Biochemist: The target is the sulfur carrier protein ThiS from Bacillales: MNLLINGETYHLDVTTLKEVVTYFGLQEGLVVTEIDGKIIDRSKWLNTKVEDGMTIELVHFVGGG

The starting design is an 86-residue minibinder: MSLKEIVEEEKREISEEFKKASSPEEMRALVLRMARLYIYAENGGIPPEPGAGGSFSENKSIEKLKNLFEQLSEMIEELLEELENQ

Co-folded model of the target and the binder:
Amino acid sequence: MNLLINGETYHLDVTTLKEVVTYFGLQEGLVVTEIDGKIIDRSKWLNTKVEDGMTIELVHFVGGG
Amino acid sequence: MSLKEIVEEEKREISEEFKKASSPEEMRALVLRMARLYIYAENGGIPPEPGAGGSFSENKSIEKLKNLFEQLSEMIEELLEELENQ
Repeated sequence: MNLLINGETYHLDVTTLKEVVTYFGLQEGLVVTEIDGKIIDRSKWLNTKVEDGMTIELVHFVGGG
Repeated sequence: MSLKEIVEEEKREISEEFKKASSPEEMRALVLRMARLYIYAENGGIPPEPGAGGSFSENKSIEKLKNLFEQLSEMIEELLEELENQ
């Protein structure tokens, strides 16, 4: 499916929002997710299905300088 | 200061600055600060790694930045209420 993630298009074979976060190798405790302008709480990621054409924002923090 | 007091004070400071912000760049930086504060509060006072700022879309409109900021602010308030009631 095609997802717009942080302003870029990705072709992913995923089902849930948690799988999107995992795909990018992000630390789940350091990410806030938004789908189509609505923040999705971390407790709901496993039960949040992603669909073709969704716009996803991953607000994440990386280490280092 | 307690975790609650630290979070409340920082949230107030970020919100004051957001009211003064007039450019998408300023608003984006404050959204990242608010998101960092949310993560800090949610993780019981464990900050994200130092040095690097956060990341998300660079070209978000002012309207979308305001919406994201407001949602983060509300989520922090909900966490503060949960801590008070625990």

Where do they meet?

Structural biologist: Along the target's strands and neighboring loops. The binder's second helix covers target Leu30, Val32 and Phe61, its long loop runs past target Glu57, Val59 and His60, and its third helix rests on target Ile39. All structures and outcomes here are computed, and none has been measured. Each mutant is compared with the baseline, the best design so far.

Biochemist: G51P replaces a loop glycine with no steady target contact. Does this mutant bind more or less avidly?

Structural biologist: About equally, by prediction, so the baseline stays. The proline only grazes target Leu30 and Phe61 through Gly64. Binder Ala52 gains a backbone hydrogen bond with target Val62 while binder Pro48 leaves target Phe61, so gains and losses may cancel.

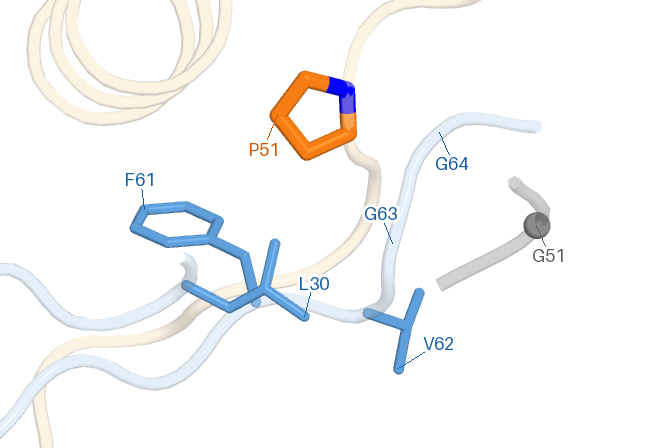
G51P near target Leu30 and Phe61 through Gly64, with the old binder overlaid on the new pose, the old residue gray, the new orange and the target's blue. Dashes in these pictures mark polar contacts in a single prediction; only those that persist from model to model count as bonds in the text.

Biochemist: G54L replaces another loop glycine, which brushes target His60 and Phe61. Gain, loss or no change?

Structural biologist: A predicted loss. The leucine settles against target His60, but binder Leu32 loses target Phe61. Bulk here may disturb the neighboring fit.

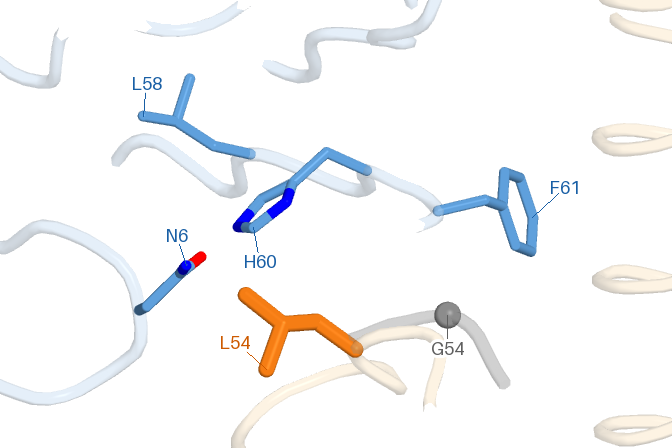
G54L with target Asn6, Leu58, His60 and Phe61.

Biochemist: E49Y changes a loop glutamate lying against target Gly63. Does it weaken or strengthen the association?

Structural biologist: It strengthens it in the model and becomes the baseline. The tyrosine hardly reaches target Gly63, so its own contacts don't explain the gain. Binder Glu42 no longer sits close to target Asp41, which may ease repulsion.

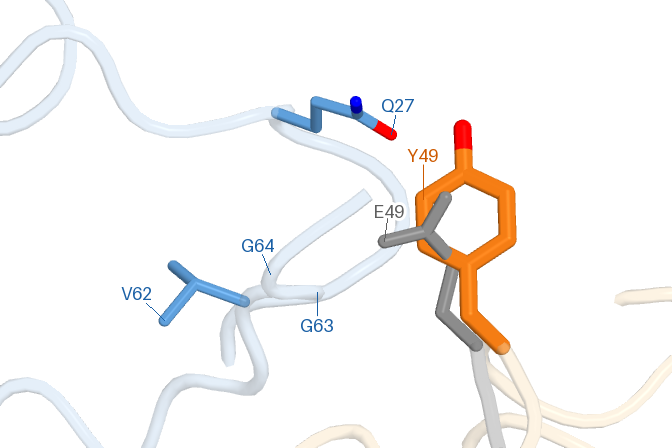
E49Y with target Gln27, Val62, Gly63 and Gly64.

Biochemist: Take G54Q+S57Y+L68K+Q71A. Binder Gly54 skims target His60, and binder Ser57 hydrogen-bonds to target Gly7 and Glu57. On helix three, Leu68 and Gln71 touch target Ile39, the glutamine also bonding to target backbone. How well does this mutant bind?

Structural biologist: Probably far less well, with no reliable pose to inspect. Removing hydrogen-bonding side chains and putting a charge beside an isoleucine could both hurt, but no swap is isolated.

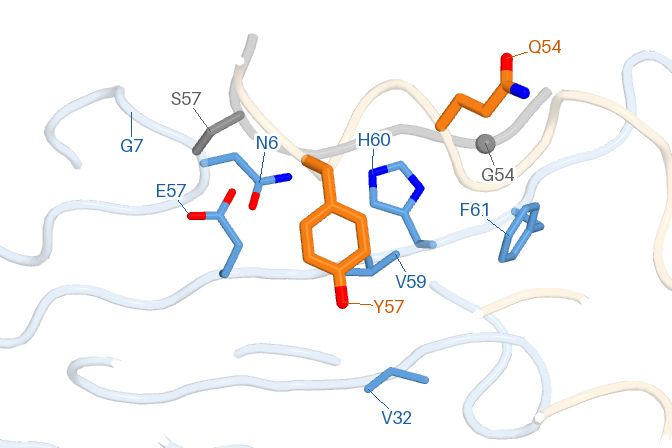
S57Y and G54Q laid onto the earlier pose, near target Asn6, Gly7, Glu57 and His60.

Biochemist: In R36L+E42Q+A52N+L72E, binder Arg36 starts against target Phe61, binder Glu42 salt-bridges target Arg42, binder Ala52 grazes target Val62, and binder Leu72 meets target Ile39. More avid or less?

Structural biologist: Far less is the prediction, and the binder cannot be placed confidently. A carboxylate against hydrophobic target Ile39 is one suspect, and removing the salt bridge another.

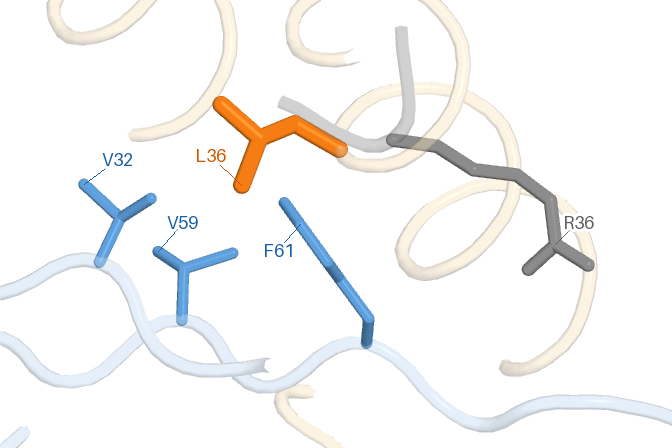
R36L with target Val32, Val59 and Phe61.

Biochemist: E58L swaps a loop glutamate that has no lasting target contact. Is that a gain or a loss?

Structural biologist: A computed loss. The leucine only brushes target Glu57, while binder Ser55 loses its backbone bond with target His60 and binder Pro48 leaves target Leu30. Despite some new contacts elsewhere, the loop seems less well seated.

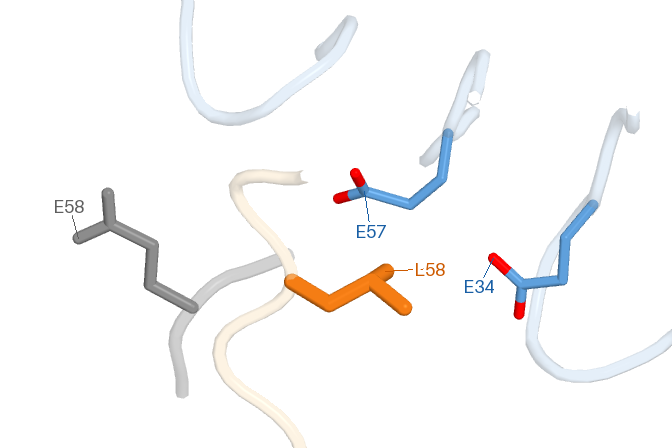
E58L near target Glu34 and Glu57, with the old binder overlaid on the new pose.

Biochemist: L32Q alters a helix-two leucine resting on target Phe61. Does the association weaken or strengthen?

Structural biologist: It is predicted to weaken. Glutamine makes only glancing contact with target Val59 and Phe61, and several binder loop contacts disappear. A polar amide probably suits this greasy patch poorly.

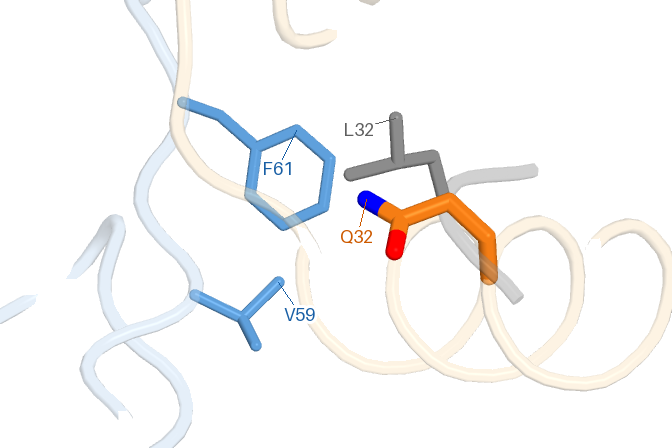
L32Q with target Val59 and Phe61.

Biochemist: P48V+G54A+E58L+N59V lies wholly in the loop. Binder Pro48 touches target Leu30 and Phe61, binder Gly54 skims target His60, and the other two lack steady contacts. How well does it bind?

Structural biologist: Probably better than before, and it becomes the baseline. The modelled pose shifts. Binder Val48 meets target Val62, binder Val59 meets target Glu34, and binder Leu58 lies against target Asn6, Gly7 and Glu57, its backbone bonding to that glutamate. Binder Tyr49 and Gly51 gain backbone bonds with target Val62 and His60 respectively, while binder Ser55 loses its own. Since E58L alone hurts, the leucine's fit apparently depends on its neighbors, and no single swap earns the credit.

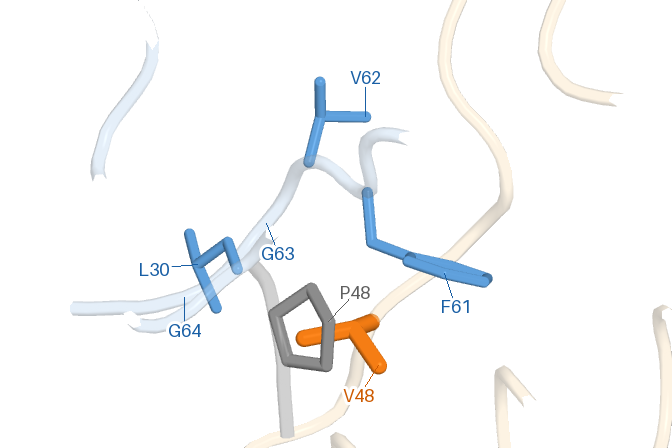
P48V with target Leu30 and Phe61 through Gly64.

Biochemist: Consider L32M+R36L+N43D+K64E. Binder Leu32 and Arg36 touch target Phe61, binder Asn43 bonds to target Gly29's backbone, and helix three's Lys64 now salt-bridges target Asp36. Is binding more or less avid?

Structural biologist: Much less, as modelled. Binder Met32 and Leu36 still reach target Phe61, but the hydrogen bond and that salt bridge vanish. The new acids are plausible culprits, since aspartate lacks asparagine's donor group and glutamate could repel target Asp36.

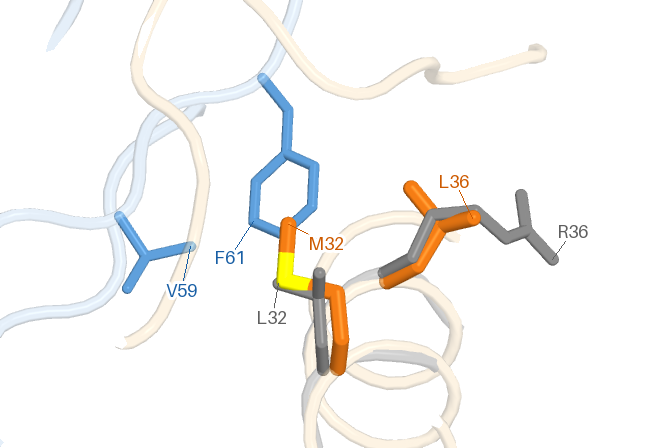
L32M and R36L with target Val59 and Phe61.

Biochemist: For A35S+I39G+A54D+K64L, helix two's Ala35 touches target Phe61, and binder Ile39 spans target Leu30, Val32 and Phe61. Binder Ala54 grazes target His60, and binder Lys64 pairs with target Asp36. Gain, loss or neither?

Structural biologist: A large predicted loss, leaving no trustworthy pose. Stripping hydrophobic cover while removing a salt bridge may be too much, though the effects can't be separated.

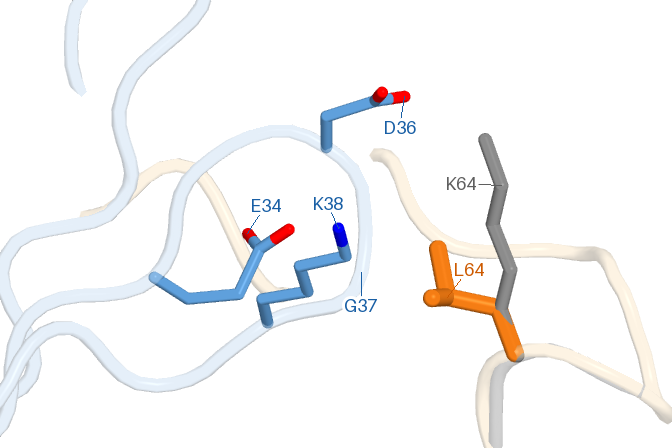
K64L laid onto the earlier pose, near target Glu34, Asp36, Gly37 and Lys38.

Biochemist: G51A adds a methyl where the binder's backbone bonds with target His60. Does it weaken or strengthen binding?

Structural biologist: Neither appreciably, by prediction, so glycine stays. Alanine keeps the bond and adds packing against that histidine, suggesting the backbone is what counts here.

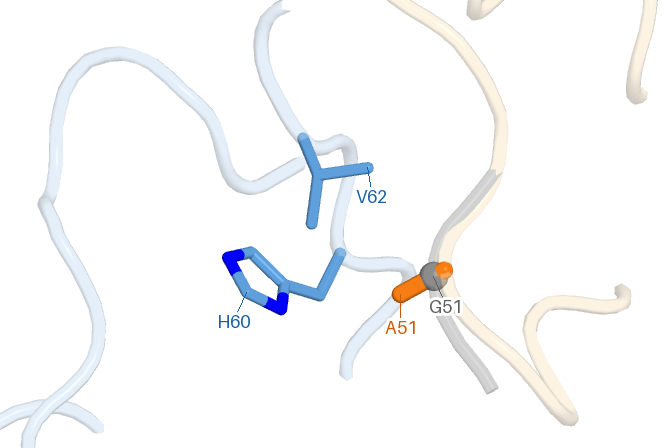
G51A with target His60 and Val62.

Biochemist: I39V trims the binder isoleucine covering target Leu30, Val32 and Phe61. How well does it bind afterward?

Structural biologist: Probably about as well, so the baseline is unchanged. In the model, valine loses target Val32 but holds the other two, which apparently suffices.

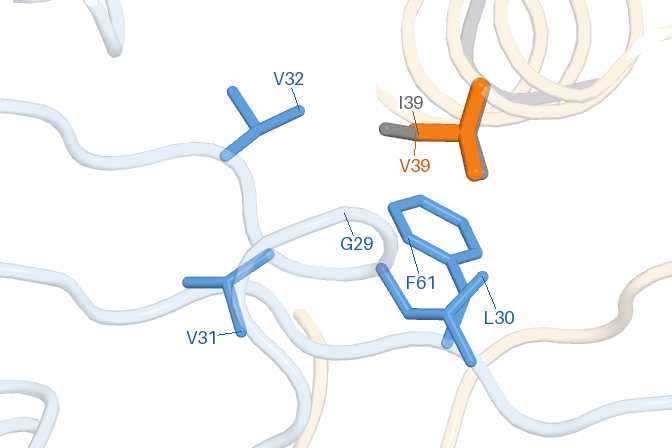
I39V with target Leu30, Val32 and Phe61.

Biochemist: With L32V+E42D+N43Q+L68V, the first three binder positions start on target Phe61, Arg42 and Gly29 respectively. Binder Leu68 now spans target Glu34, Gly37, Lys38 and Ile39. Does it bind more or less avidly?

Structural biologist: Less avidly, the prediction says. Binder Asp42 keeps the salt bridge and binder Gln43 the hydrogen bond. But binder Val32 scarcely reaches target Phe61, and binder Val68 retains only target Gly37 and Ile39, so the shortened hydrophobic side chains may be responsible.

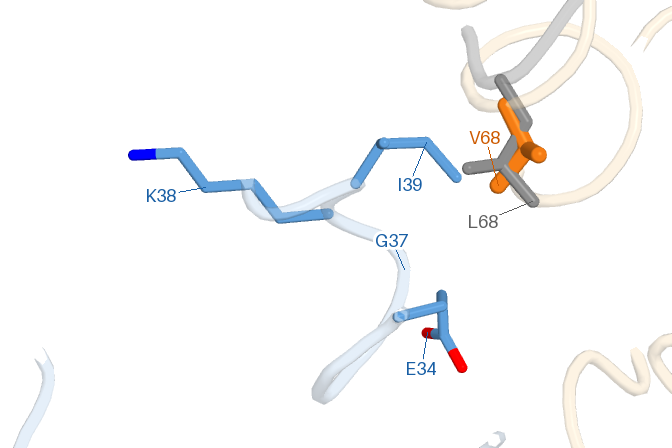
L68V with target Glu34, Gly37, Lys38 and Ile39.

Biochemist: A54Y enlarges a loop alanine that lightly touches target Val59 and His60. Gain, loss or no change?

Structural biologist: A modelled loss. Tyrosine presses against both, yet binder Leu58 loses target Asn6, binder Val59 loses target Glu34, and binder Lys64 loses its salt bridge. As with G54L, bulk here seems to cost contacts elsewhere.

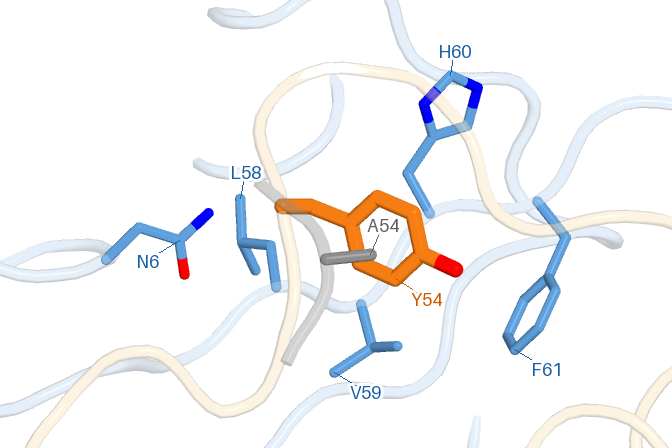
A54Y with target Asn6, Val59, His60 and Phe61.

Biochemist: In N43T+I46V+K64G+L72F, binder Asn43, Lys64 and Leu72 start on target Gly29, Asp36 and Ile39 respectively, while the binder loop's Ile46 has no steady partner. Is the association weaker or stronger?

Structural biologist: Weaker, as computed. Binder Phe72 reaches target Val32 as well as Ile39, but threonine drops the hydrogen bond and glycine the salt bridge. Those losses, with less packing on target Glu34, may outweigh the ring's added contact.

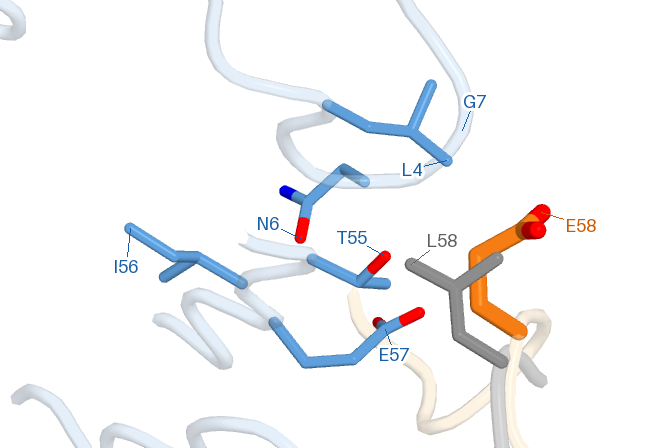
L58E with target Asn6, Gly7 and Glu57.

Biochemist: How does that compare with P24A+G51S+L58E+K64R? Binder Pro24, in helix two, has no steady target contact, while binder Gly51, Leu58 and Lys64 meet target His60, Glu57 and Asp36 respectively. How well does it bind?

Structural biologist: Probably less well than the baseline. In the model, binder Ser51 adds a hydrogen bond to target His60, but binder Glu58 sits beside like-charged target Glu57, and binder Arg64 pairs with target Glu34 instead of Asp36. Repulsion is a plausible cause, though it isn't isolated.

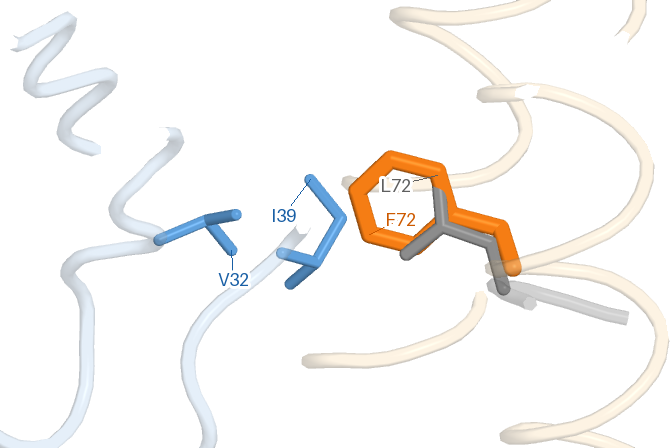
L72F with target Val32 and Ile39.

Biochemist: G51L+A52P+L58R+V59N changes the loop. Binder Gly51 bonds with target His60, which binder Ala52 grazes. Binder Leu58 lies on target Asn6, Gly7 and Glu57, and binder Val59 on target Glu34. More avid or less?

Structural biologist: Far less, by prediction. Binder Leu51 touches target His60 and Val62 but lacks the backbone bond. Binder Arg58 holds only target Asn6, and binder Pro52 and Asn59 make no steady contact. Backbone bonds to target Glu57 also go, suggesting the loop has come unseated.

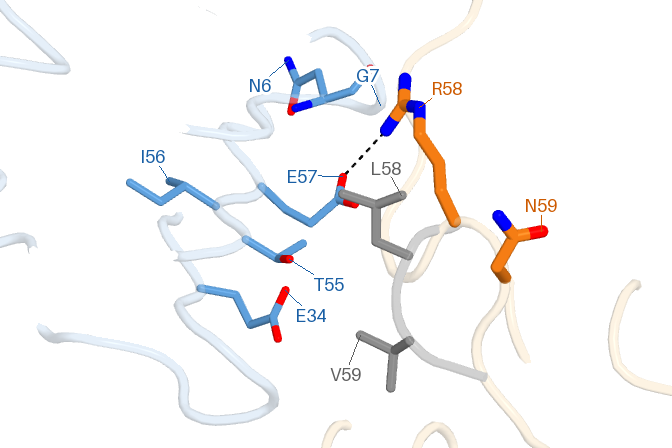
L58R and V59N with target Asn6, Gly7, Glu34 and Glu57.

Biochemist: For A35R+V59G+K64I+L68G, binder Ala35 starts on target Phe61, binder Val59 on target Glu34, binder Lys64 by target Asp36, and binder Leu68 across the patch around target Ile39. Gain or loss?

Structural biologist: A large computed loss, without a dependable pose. Arginine may crowd the phenylalanine, while the glycines remove packing and isoleucine removes a charge pair. Any of these could contribute.

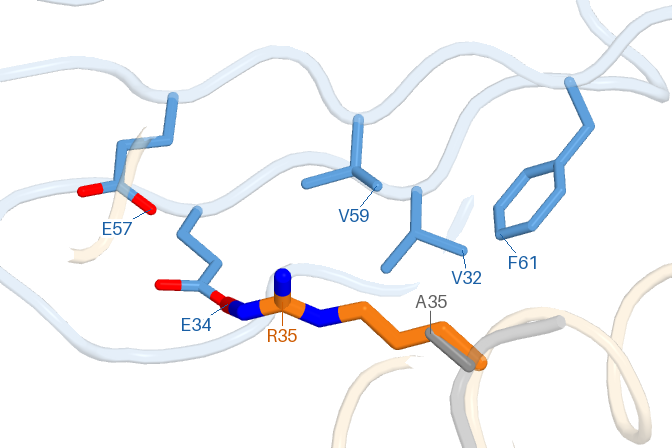
A35R with target Val32, Glu34, Glu57, Val59 and Phe61.

Biochemist: Which design comes out best overall?

Structural biologist: The one carrying E49Y and P48V+G54A+E58L+N59V. It is predicted to bind far better than the start, with a confidently modelled interface: MSLKEIVEEEKREISEEFKKASSPEEMRALVLRMARLYIYAENGGIPVYPGAGASFSLVKSIEKLKNLFEQLSEMIEELLEELENQ

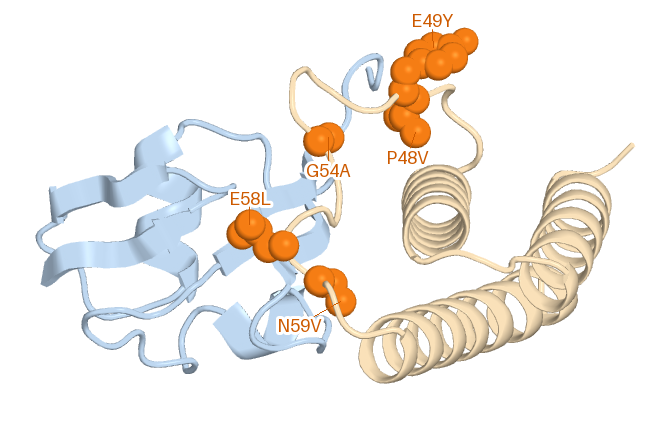
The whole final complex, with the target pale blue, the binder pale orange and side chains that differ from the start as orange spheres.

Biochemist: So what does this target want from a binder?

Structural biologist: The predictions favor covering two hydrophobic patches. Around target Phe61, they favor a long nonpolar side chain at binder position 32, isoleucine or valine at 39, and probably a small residue at 35. Target Ile39 is covered by binder Leu68, Gln71, Leu72 and Met75.

The favored loop offers backbone hydrogen bonds from binder positions 49, 51, 57 and 58 to target Val62, His60 and Glu57. It has tyrosine at 49, small residues at 51 and 54, and leucine at 58 in company with valines at 48 and 59. Polar anchors complete the site: an acid at binder 42 for target Arg42, an amide at binder 43 for target Gly29, and lysine at binder 64 for target Asp36.

The predictions disfavor bulk at binder 54 and a polar side chain at 32. They also caution against acids at binder 43, 58, 64 or 72 and glycine at packing positions, though those warnings, like the case for the polar anchors, rest on combined swaps.